Mutating an antibody against spore protein YabP

The target is spore protein YabP from Bacillota: MIDHRETQGNLRIRSHSIHIDNRELMSVSGVKDVESFNEQEVLLITEAGELHVEGTGLHITKLSLDDGQVVIEGEILSLDYEDAPESRGSLFSRLFK

The starting antibody Fv, numbered sequentially along each chain (H: marks heavy, L: light, and target residues have no prefix): VH: QVQLVQSGAEVKKPGSSVKVSCKASGGTYIQYTISWVRQAPGQGLEWMGWIIRGIDFINYAQKFQGRVIITADESSNTAYMELNSLKSEDTAVYYCAKADGGSPFYSSGSGSSSTVIWGQGTMVTVSS VL: DIVLTQTPLSLPVSLGDQASISCRSSQSLLGSRGNTYLHWYLQKPGQSPKLLIYKASNRVSGVPDRFSGSGSGTDFTLKISRVEAEDLGVYFCSQARRISPLTFGAGTKLELK

Structure prediction before any mutation:
Amino acid sequence: MIDHRETQGNLRIRSHSIHIDNRELMSVSGVKDVESFNEQEVLLITEAGELHVEGTGLHITKLSLDDGQVVIEGEILSLDYEDAPESRGSLFSRLFK
Amino acid sequence: QVQLVQSGAEVKKPGSSVKVSCKASGGTYIQYTISWVRQAPGQGLEWMGWIIRGIDFINYAQKFQGRVIITADESSNTAYMELNSLKSEDTAVYYCAKADGGSPFYSSGSGSSSTVIWGQGTMVTVSS
Amino acid sequence: DIVLTQTPLSLPVSLGDQASISCRSSQSLLGSRGNTYLHWYLQKPGQSPKLLIYKASNRVSGVPDRFSGSGSGTDFTLKISRVEAEDLGVYFCSQARRISPLTFGAGTKLELK
């Protein structure tokens, strides 16, 4: 019958987006995993690469890896992406084939 | 200073359950990870699962899936690990360990050093 | 799961000796921004484990500089330049890459000859 991720969302999980309200609330989709987080830094593994969020007073208010959704609150100072250096079949690899 | 104080030693019969508490005091970060790790006499460390406090995200080791329940109480700043259907092989010291943030053993903040604090351990003896 | 293999399992020393302990991971522990998620613990007799080194090479505050960690990727080493009596016990490596399951090496017992 119904199961979790595999039935619902093969293609939906491939989409990655970020919405930021007033640099205080950040919604992230397409999240595959969380590498680490604390009040100054949130490191996410996304469908579009490794996302690094820097700020102050950061905390996660929603973490749903089944849906690929993460919500971060706090003062957001910067965002940047890093491709995985030697991951198998990364997004970077597909773009440069 | 952050401290983790665990509930006292327990002697249990096979087939019963045990619930170990881990109360955190001190500390300044609002989200942290509590991991549960056990150590049978003379053996190495075995991870059982962890919870991210603040959102109650829980991840269980596959070996314990279905037998372990990890919960937390925000008002008392206490995490719990309940192990059901006890067997003699479950005789061990059970530890809780706290790491700031959502990655065990990682905190890269500009202030405090990265550290992991362990509770004193809770001996659980399962015997007939 | 990521398997950590420690060698040796027992390391007899005299006080003042240099000691070296190896940990090998079945998968790379390299994460983003150069982070390496390999950590070293000491468990003294009758005590809970205590973190010594985090992210391969960083000493926790208060850990003496005779302890050093090195390595990257899959091969890691903990060295003690001059063993003191307080250093005796069992040393564990651990990995916590991502929010995936923690794993530990089997331990290396540092003990007097």
């Amino acid at each position: 019958m119904i199961d979790h991720r595999e039935t619902q969302g093969n293609l939906r999980i491939r989409s990655h987006s970020i919405h930021i309200d007033n640099r205080e609330l950040m919604s992230v989709s397409g999240v595959k995993d969380v590498e680490s987080f604390n009040e100054q830094e949130v490191l996410l593994i996304t469908e579009a690469g490794e996302l690094h969020v820097e700020g102050t007073g950061l905390h996660i208010t929603k973490l749903s890896l089944d849906d690929g959704q993460v919500v971060i609150e706090g003062e957001i100072l910067s965002l940047d992406y890093e491709d995985a250096p030697e991951s198998r079949g990364s997004l970077f690899s597909r773009l440069f084939k | 200073q952050v401290q983790l104080v665990q509930s006292g030693a327990e002697v249990k019969k096979p087939g019963s359950s045990v619930k170990v508490s881990c109360k955190a005091s001190g500390g300044t970060y609002i989200q942290y990870t509590i991991s549960w790790v056990r150590q049978a006499p003379g053996q190495g460390l075995e991870w059982m699962g962890w919870i991210i406090r603040g959102i109650d995200f829980i991840n269980y080791a596959q070996k314990f899936q279905g037998r372990v329940i990890i919960t937390a109480d925000e008002s008392s700043n206490t995490a719990y690990m309940e192990l059901n259907s006890l067997k003699s092989e479950d005789t061990a010291v059970y530890y809780c360990a706290k790491a700031d943030g959502g990655s065990p053993f990682y905190s890269s903040g500009s202030g405090s050093s990265s550290t992991v604090i362990w509770g004193q351990g809770t001996m659980v003896t399962v015997s007939s | 799961d990521i398997v950590l293999t420690q060698t040796p399992l027992s390391l007899p020393v005299s006080l003042g000796d240099q000691a070296s302990i190896s940990c090998r991971s079945s998968q790379s522990l390299l994460g983003s921004r150069g982070n390496t998620y390999l950590h070293w613990y000491l468990q003294k007799p009758g005590q809970s484990p205590k973190l010594l080194i985090y992210k391969a090479s960083n000493r926790v505050s208060g850990v003496p500089d005779r302890f050093s960690g090195s390595g990257s990727g899959t091969d890691f080493t903990l060295k003690i330049s001059r063993v003191e009596a307080e250093d005796l016990g069992v040393y564990f490596c651990s990995q916590a890459r991502r929010i995936s399951p923690l794993t530990f090496g089997a331990g290396t017992k540092l003990e007097l000859k």

All structures and effects here come from comparing computed models, not from measurements.

The first design is H:Q31N/L:N35S. H:Gln31, in CDR-H1, lies against the target's Phe37, His59 and Ile60 and hydrogen-bonds to the Ile60 backbone, while L:Asn35, in CDR-L1, only grazes Glu35 and Leu43. With these mutations, predicted affinity rises, and the pair becomes the baseline. H:Asn31 keeps the same contacts with a shorter amide, L:Ser35 makes no lasting contact, and L:Ser32 stops resting on Glu50. Nothing here explains the gain, and neither mutation can claim it alone.

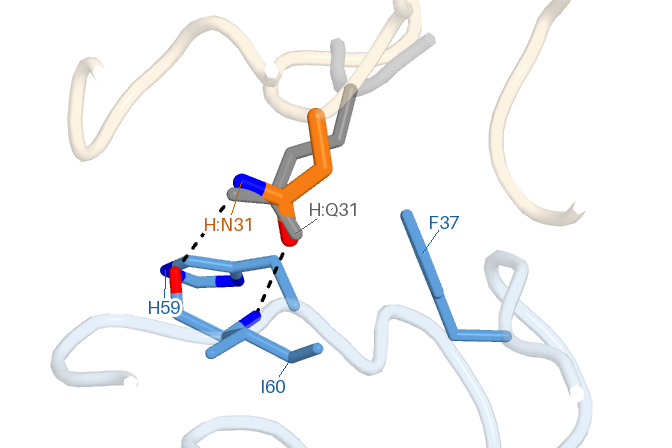
H:Q31N beside Phe37, His59 and Ile60, with the old side chain in gray, the new one in orange and target residues in blue. Only one of the repeated predictions is pictured each time, with dashes for its possible hydrogen bonds; some don't hold up in repeat predictions, and the text doesn't count them.

H:S112G removes a CDR-H3 hydroxyl that hydrogen-bonds to Gln40. The computed verdict is neutral, so the baseline stays. Glycine has no stable contact, which suggests that this bond to a target loop is worth little, perhaps because water serves as well.

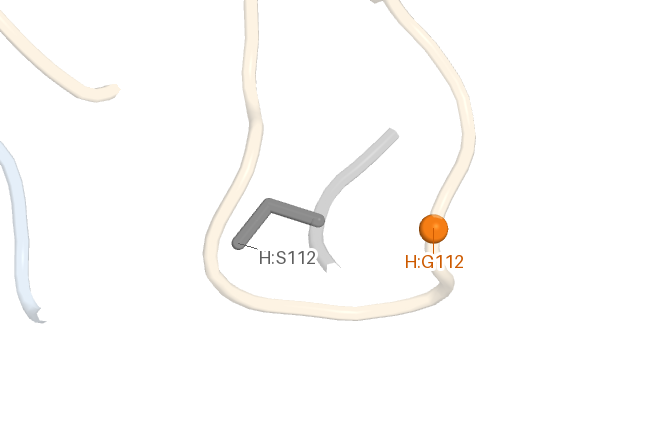
H:S112G, with the old binder overlaid on the new pose and no target residue close enough to draw.

H:F57W enlarges the CDR-H2 ring that sits against Leu63 and Leu65. I read the prediction as a loss for binding. Tryptophan keeps Leu63 but not Leu65, and the pose shifts. H:Tyr29 gains a bond to the Glu39 backbone, but H:Asn31 no longer nestles against Ile60, L:Ile99 loses its packing with Val34, and the salt bridge from L:Arg98 to Asp33 breaks. The larger ring probably fits only by displacing the antibody.

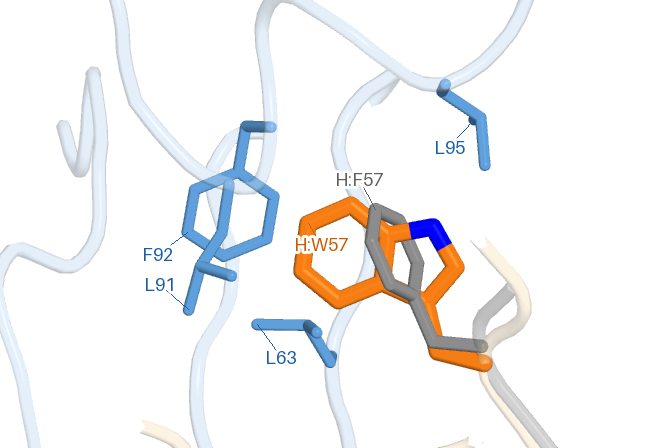
H:F57W near Leu63, Leu91, Phe92 and Leu95, with the old binder overlaid on the new pose.

H:F57R puts a positive charge in place of that same leucine-facing ring. This variant gives a large drop in predicted affinity. Arginine still reaches both leucines and L:Ser32 regains Glu50, but the packing at Ile60 and Val34 goes again. A charge is likely costly on this greasy patch, which seems to suit phenylalanine in both size and chemistry.

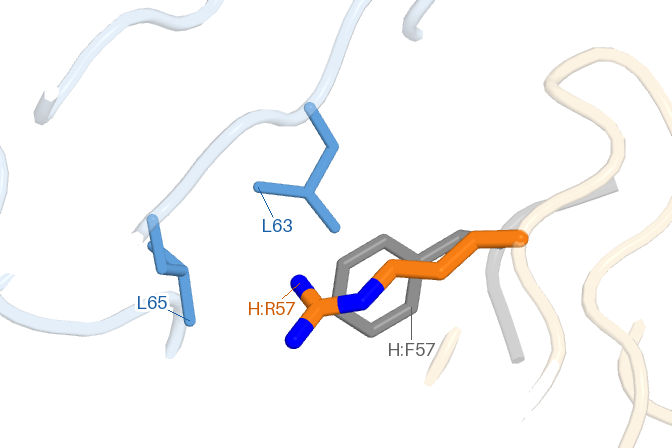
H:F57R with Leu63 and Leu65.

H:G109S adds a side chain to a CDR-H3 glycine that just brushes Asn38. Carrying it, the modelled complex appears more stable, and it joins the baseline. The serine merely skims Gln40, but H:Thr33 now meets Phe37, and L:Ile99 forms a backbone hydrogen bond with Val34. Any benefit is probably indirect and may depend on the surrounding residues.

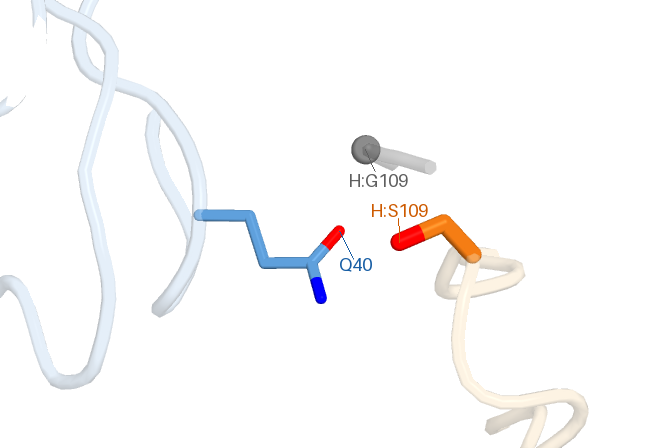
H:G109S near Gln40, with the old binder overlaid on the new pose.

H:I30S/L:R98T changes an isoleucine resting on His59 and a CDR-L3 arginine that lies along Asp33 and Ile45, forming a salt bridge with the aspartate. The predicted result is a large loss against the baseline. H:Ser30 hardly reaches His59, L:Thr98 trades the salt bridge for a hydrogen bond and loses Ile45, and H:Thr33 leaves Phe37. Less nonpolar contact and a missing charge pair are both plausible causes, and this design cannot separate them.

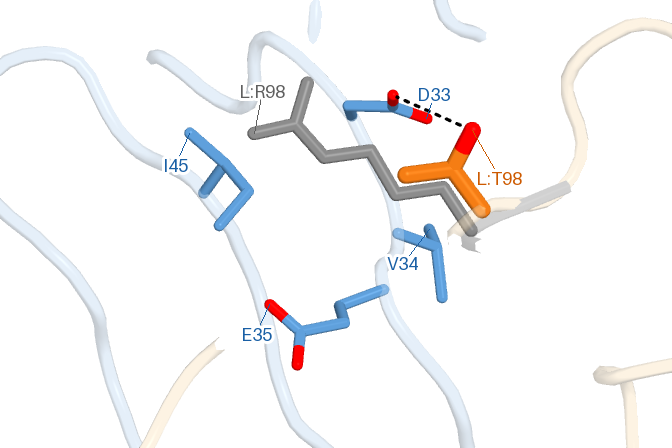
L:R98T with Asp33, Val34, Glu35 and Ile45.

H:Y29S shrinks a CDR-H1 tyrosine that leans on Asn38 and Glu39 and hydrogen-bonds to the backbones of Asn38 and Leu58. Predicted affinity falls sharply. Serine only grazes Glu39, and the pose moves. L:Ser32 gains a bond to Glu50, but H:Asn31 loses its packing with Ile60, H:Thr33 loses Phe37, and the L:Ile99 backbone bond to Val34 opens. The tyrosine appears to anchor the wider interface.

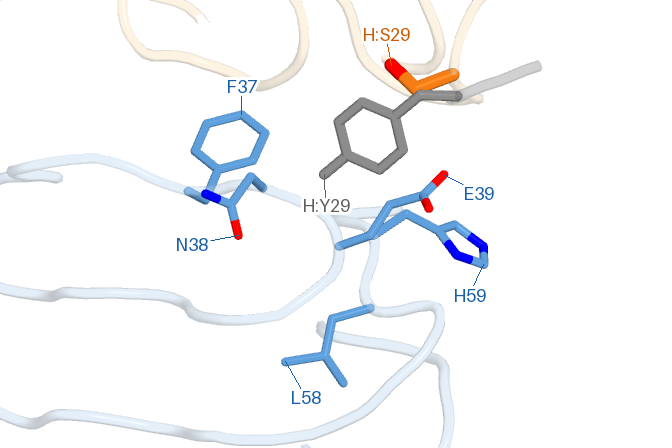
H:Y29S with Phe37, Asn38, Glu39, Leu58 and His59.

H:Y29F keeps that ring against Asn38 and Glu39 and removes only its hydroxyl. The computed verdict is a heavy loss. Phenylalanine contacts Phe37, Asn38 and Glu39, but the bonds to the target's backbone vanish, and H:Thr33 again leaves Phe37. Together with the serine, this suggests that the site needs a hydroxyl held out at the end of a ring.

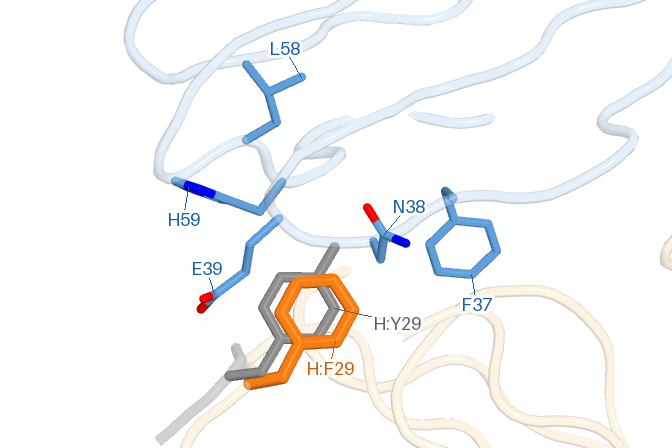
H:Y29F with Phe37, Asn38, Glu39, Leu58 and His59.

H:D100E lengthens a CDR-H3 acid that is in only marginal contact with Phe37 and Asn38. As I read the prediction, it is a non-event for binding, and it is not kept. Glutamate stays just as peripheral, though H:Trp50 now touches Phe37. With the same charge and no close partner, the extra length probably matters little.

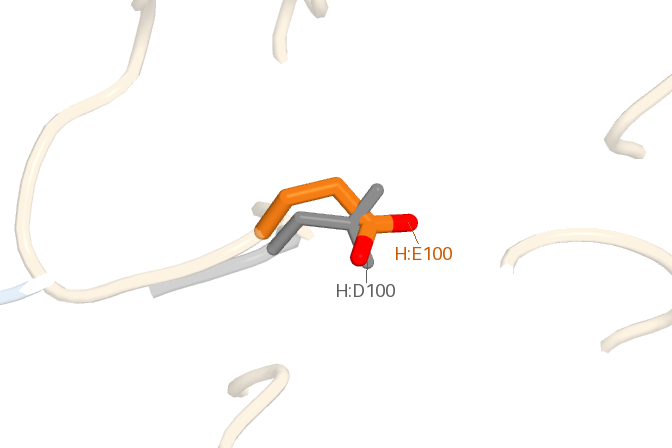
H:D100E, with no target residue close enough to draw.

H:G101W puts the largest side chain on the neighboring glycine, which also just brushes Phe37 and Asn38. The variant shows a steep fall in predicted affinity. Tryptophan contacts Val34, Phe37 and Leu63, which looks attractive. However, H:Thr33 loses Phe37, L:Ile99 swaps its packing with Val34 for contacts with Asp33, and the L:Arg98 salt bridge breaks. The ring seems to crowd an already occupied center.

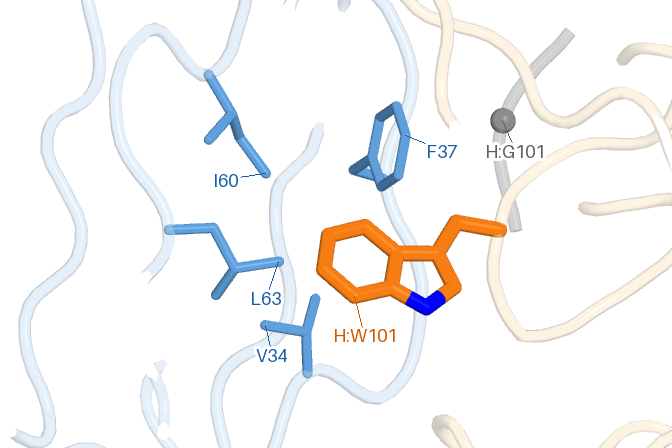
H:G101W among Val34, Phe37, Ile60 and Leu63, with the old binder overlaid on the new pose.

H:Y106S trims a CDR-H3 tyrosine that rests on Asn38. With it, the modelled complex appears less stable than the baseline. Serine has no persistent contact, so the likely cost is the surface that the ring covered.

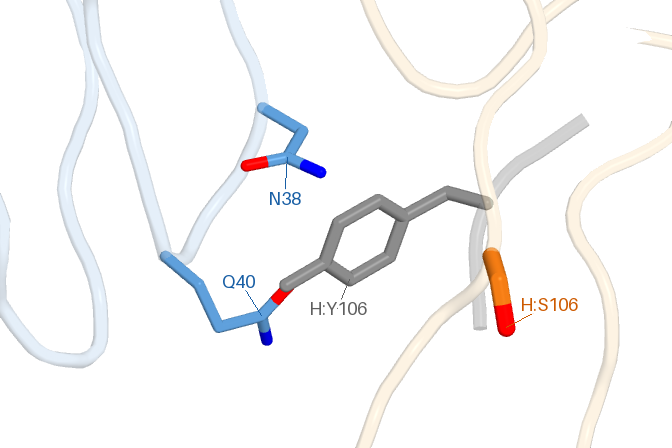
H:Y106S near Asn38 and Gln40.

L:S100Y replaces a CDR-L3 serine that has no regular partner on the target. Predicted binding improves, and this becomes the baseline. The tyrosine reaches Leu65. Elsewhere, H:Ser103 hydrogen-bonds to Ser36 and H:Tyr106 both touches and hydrogen-bonds to Glu39, while H:Asn31 lets go of Phe37. Covering a leucine from a previously idle position plausibly helps, as may the new CDR-H3 contacts.

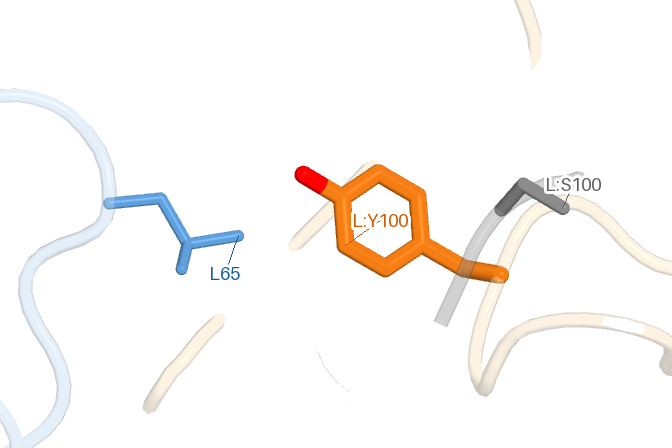
L:S100Y with Leu65.

H:G102L adds bulk to a CDR-H3 glycine whose backbone hydrogen-bonds to that of Phe37. Predicted affinity drops a long way. Leucine keeps the bond and touches Ser36 and Phe37, and H:Asn31 returns to Phe37. But H:Thr33 loses Phe37, and both H:Ser103 and L:Ile99 lose their hold on Ser36. As at the glycine before it, a side chain here probably pushes useful neighbors aside.

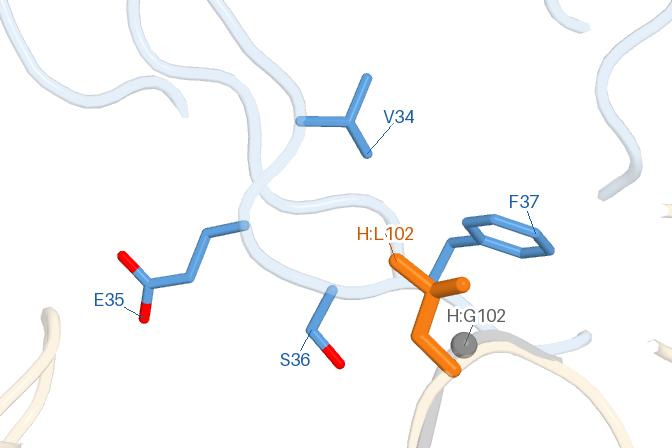
H:G102L with Val34, Glu35, Ser36 and Phe37.

H:I30H/H:Y106K changes the isoleucine on His59 and the tyrosine that now lies against Asn38 and Glu39, hydrogen-bonding to the latter. The computed verdict is a loss. H:His30 still meets His59, but H:Lys106 only skims Glu41 and makes no salt bridge. H:Asn31 regains Phe37, while at Ser36, H:Ser103 trades its hydrogen bond for simple contact and L:Tyr37 falls away. Losing the ring would fit the H:Y106S result, although the histidine may contribute too.

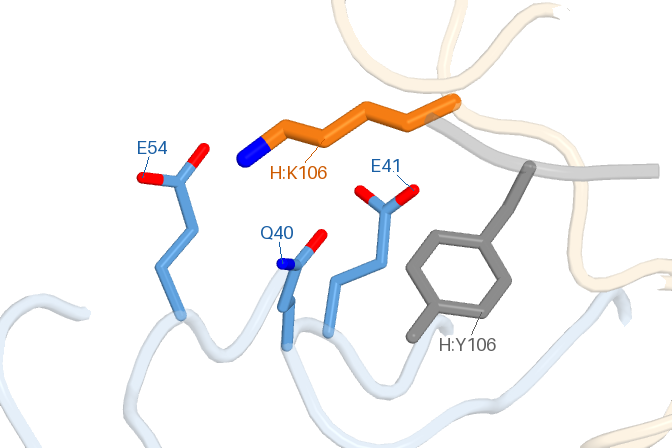
H:Y106K near Gln40, Glu41 and Glu54, with the old binder overlaid on the new pose.

L:Y37W swaps a CDR-L1 tyrosine that hydrogen-bonds to Glu35 and lies against Glu35 and Ser36. To my eye, the prediction is a draw, and tyrosine stays. Tryptophan reproduces those contacts, though the bond from H:Ser103 to Ser36 disappears. An aromatic ring with a hydrogen-bond donor seems to be enough here.

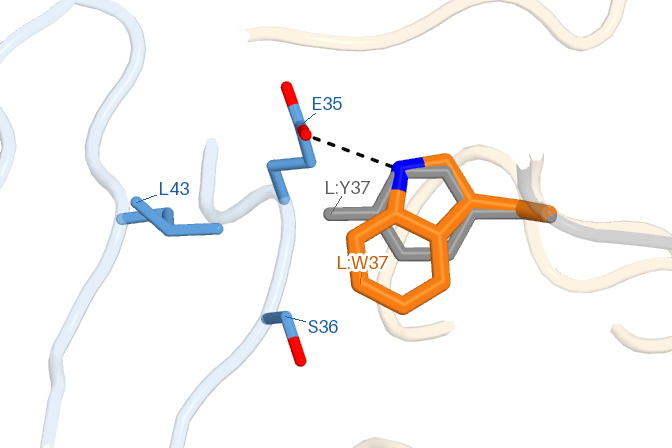
L:Y37W with Glu35, Ser36 and Leu43, with the old binder overlaid on the new pose.

H:S109G restores the original glycine in place of the serine that skims Gln40. The variant is predicted to bind about as well as the baseline, so serine remains. Glycine grazes Gln40 in the same way. The serine's earlier advantage does not show with L:Tyr100 present, and the contacts do not say why.

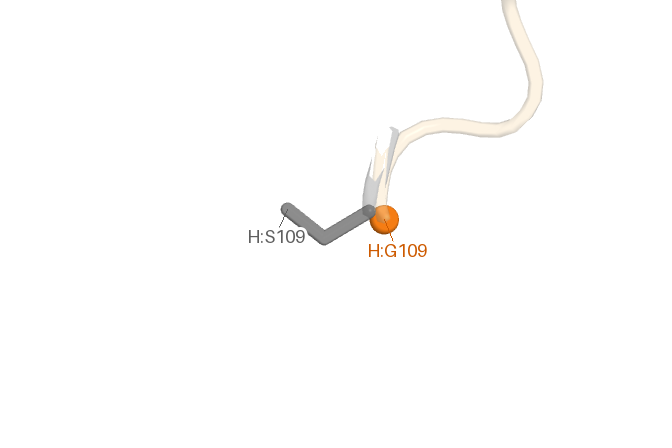
H:S109G, with no target residue close enough to draw.

H:S107D puts an acid on another CDR-H3 serine at the fringe of Gln40. Carrying it, the modelled complex appears as stable as the baseline, and it is not adopted. The new residue makes a backbone hydrogen bond with Gln40, but as with H:Ser112, a bond there seems to count for little.

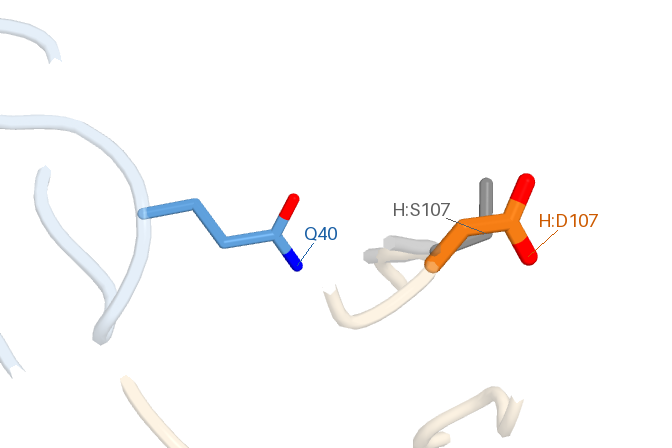
H:S107D with Gln40.

The best design carries H:Q31N/H:G109S/L:N35S/L:S100Y. It has a confidently modelled interface and is predicted to bind far better than the start: VH: QVQLVQSGAEVKKPGSSVKVSCKASGGTYINYTISWVRQAPGQGLEWMGWIIRGIDFINYAQKFQGRVIITADESSNTAYMELNSLKSEDTAVYYCAKADGGSPFYSSSSGSSSTVIWGQGTMVTVSS VL: DIVLTQTPLSLPVSLGDQASISCRSSQSLLGSRGSTYLHWYLQKPGQSPKLLIYKASNRVSGVPDRFSGSGSGTDFTLKISRVEAEDLGVYFCSQARRIYPLTFGAGTKLELK

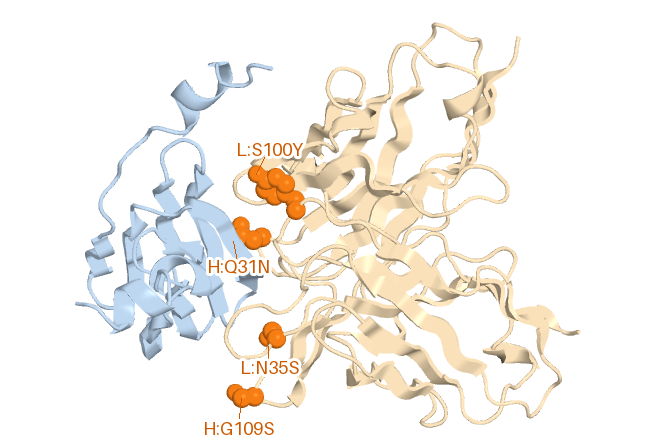
The final complex, with the target in pale blue, the binder in pale orange and the side chains that differ from the start as orange spheres.

The predictions favor a binder that fits closely along the target strand from Asp33 to Asn38, with backbone hydrogen bonds from L:Ile99 to Val34 and from H:Gly102 to Phe37. They favor glycine at H:101 and H:102, where bulky replacements add contacts but disturb their neighbors. Around this center, they favor aromatics matched to each site: H:Tyr29 with its hydroxyl for the Asn38 and Leu58 backbones, H:Tyr106 over Asn38 and Glu39, H:Phe57 on Leu63, and L:Tyr100 on Leu65. At L:37, either tyrosine or tryptophan can donate a bond to Glu35.

The best model also uses H:Ile30 on His59, H:Asn31 at the Ile60 backbone, L:Arg98 at Asp33 and L:Arg33 at Asp80, though none of these is tested alone. The predictions argue against extra bulk or a positive charge at H:57 and against stripping the tyrosines at H:29 and H:106, and they offer little reward for hydrogen bonds to Gln40.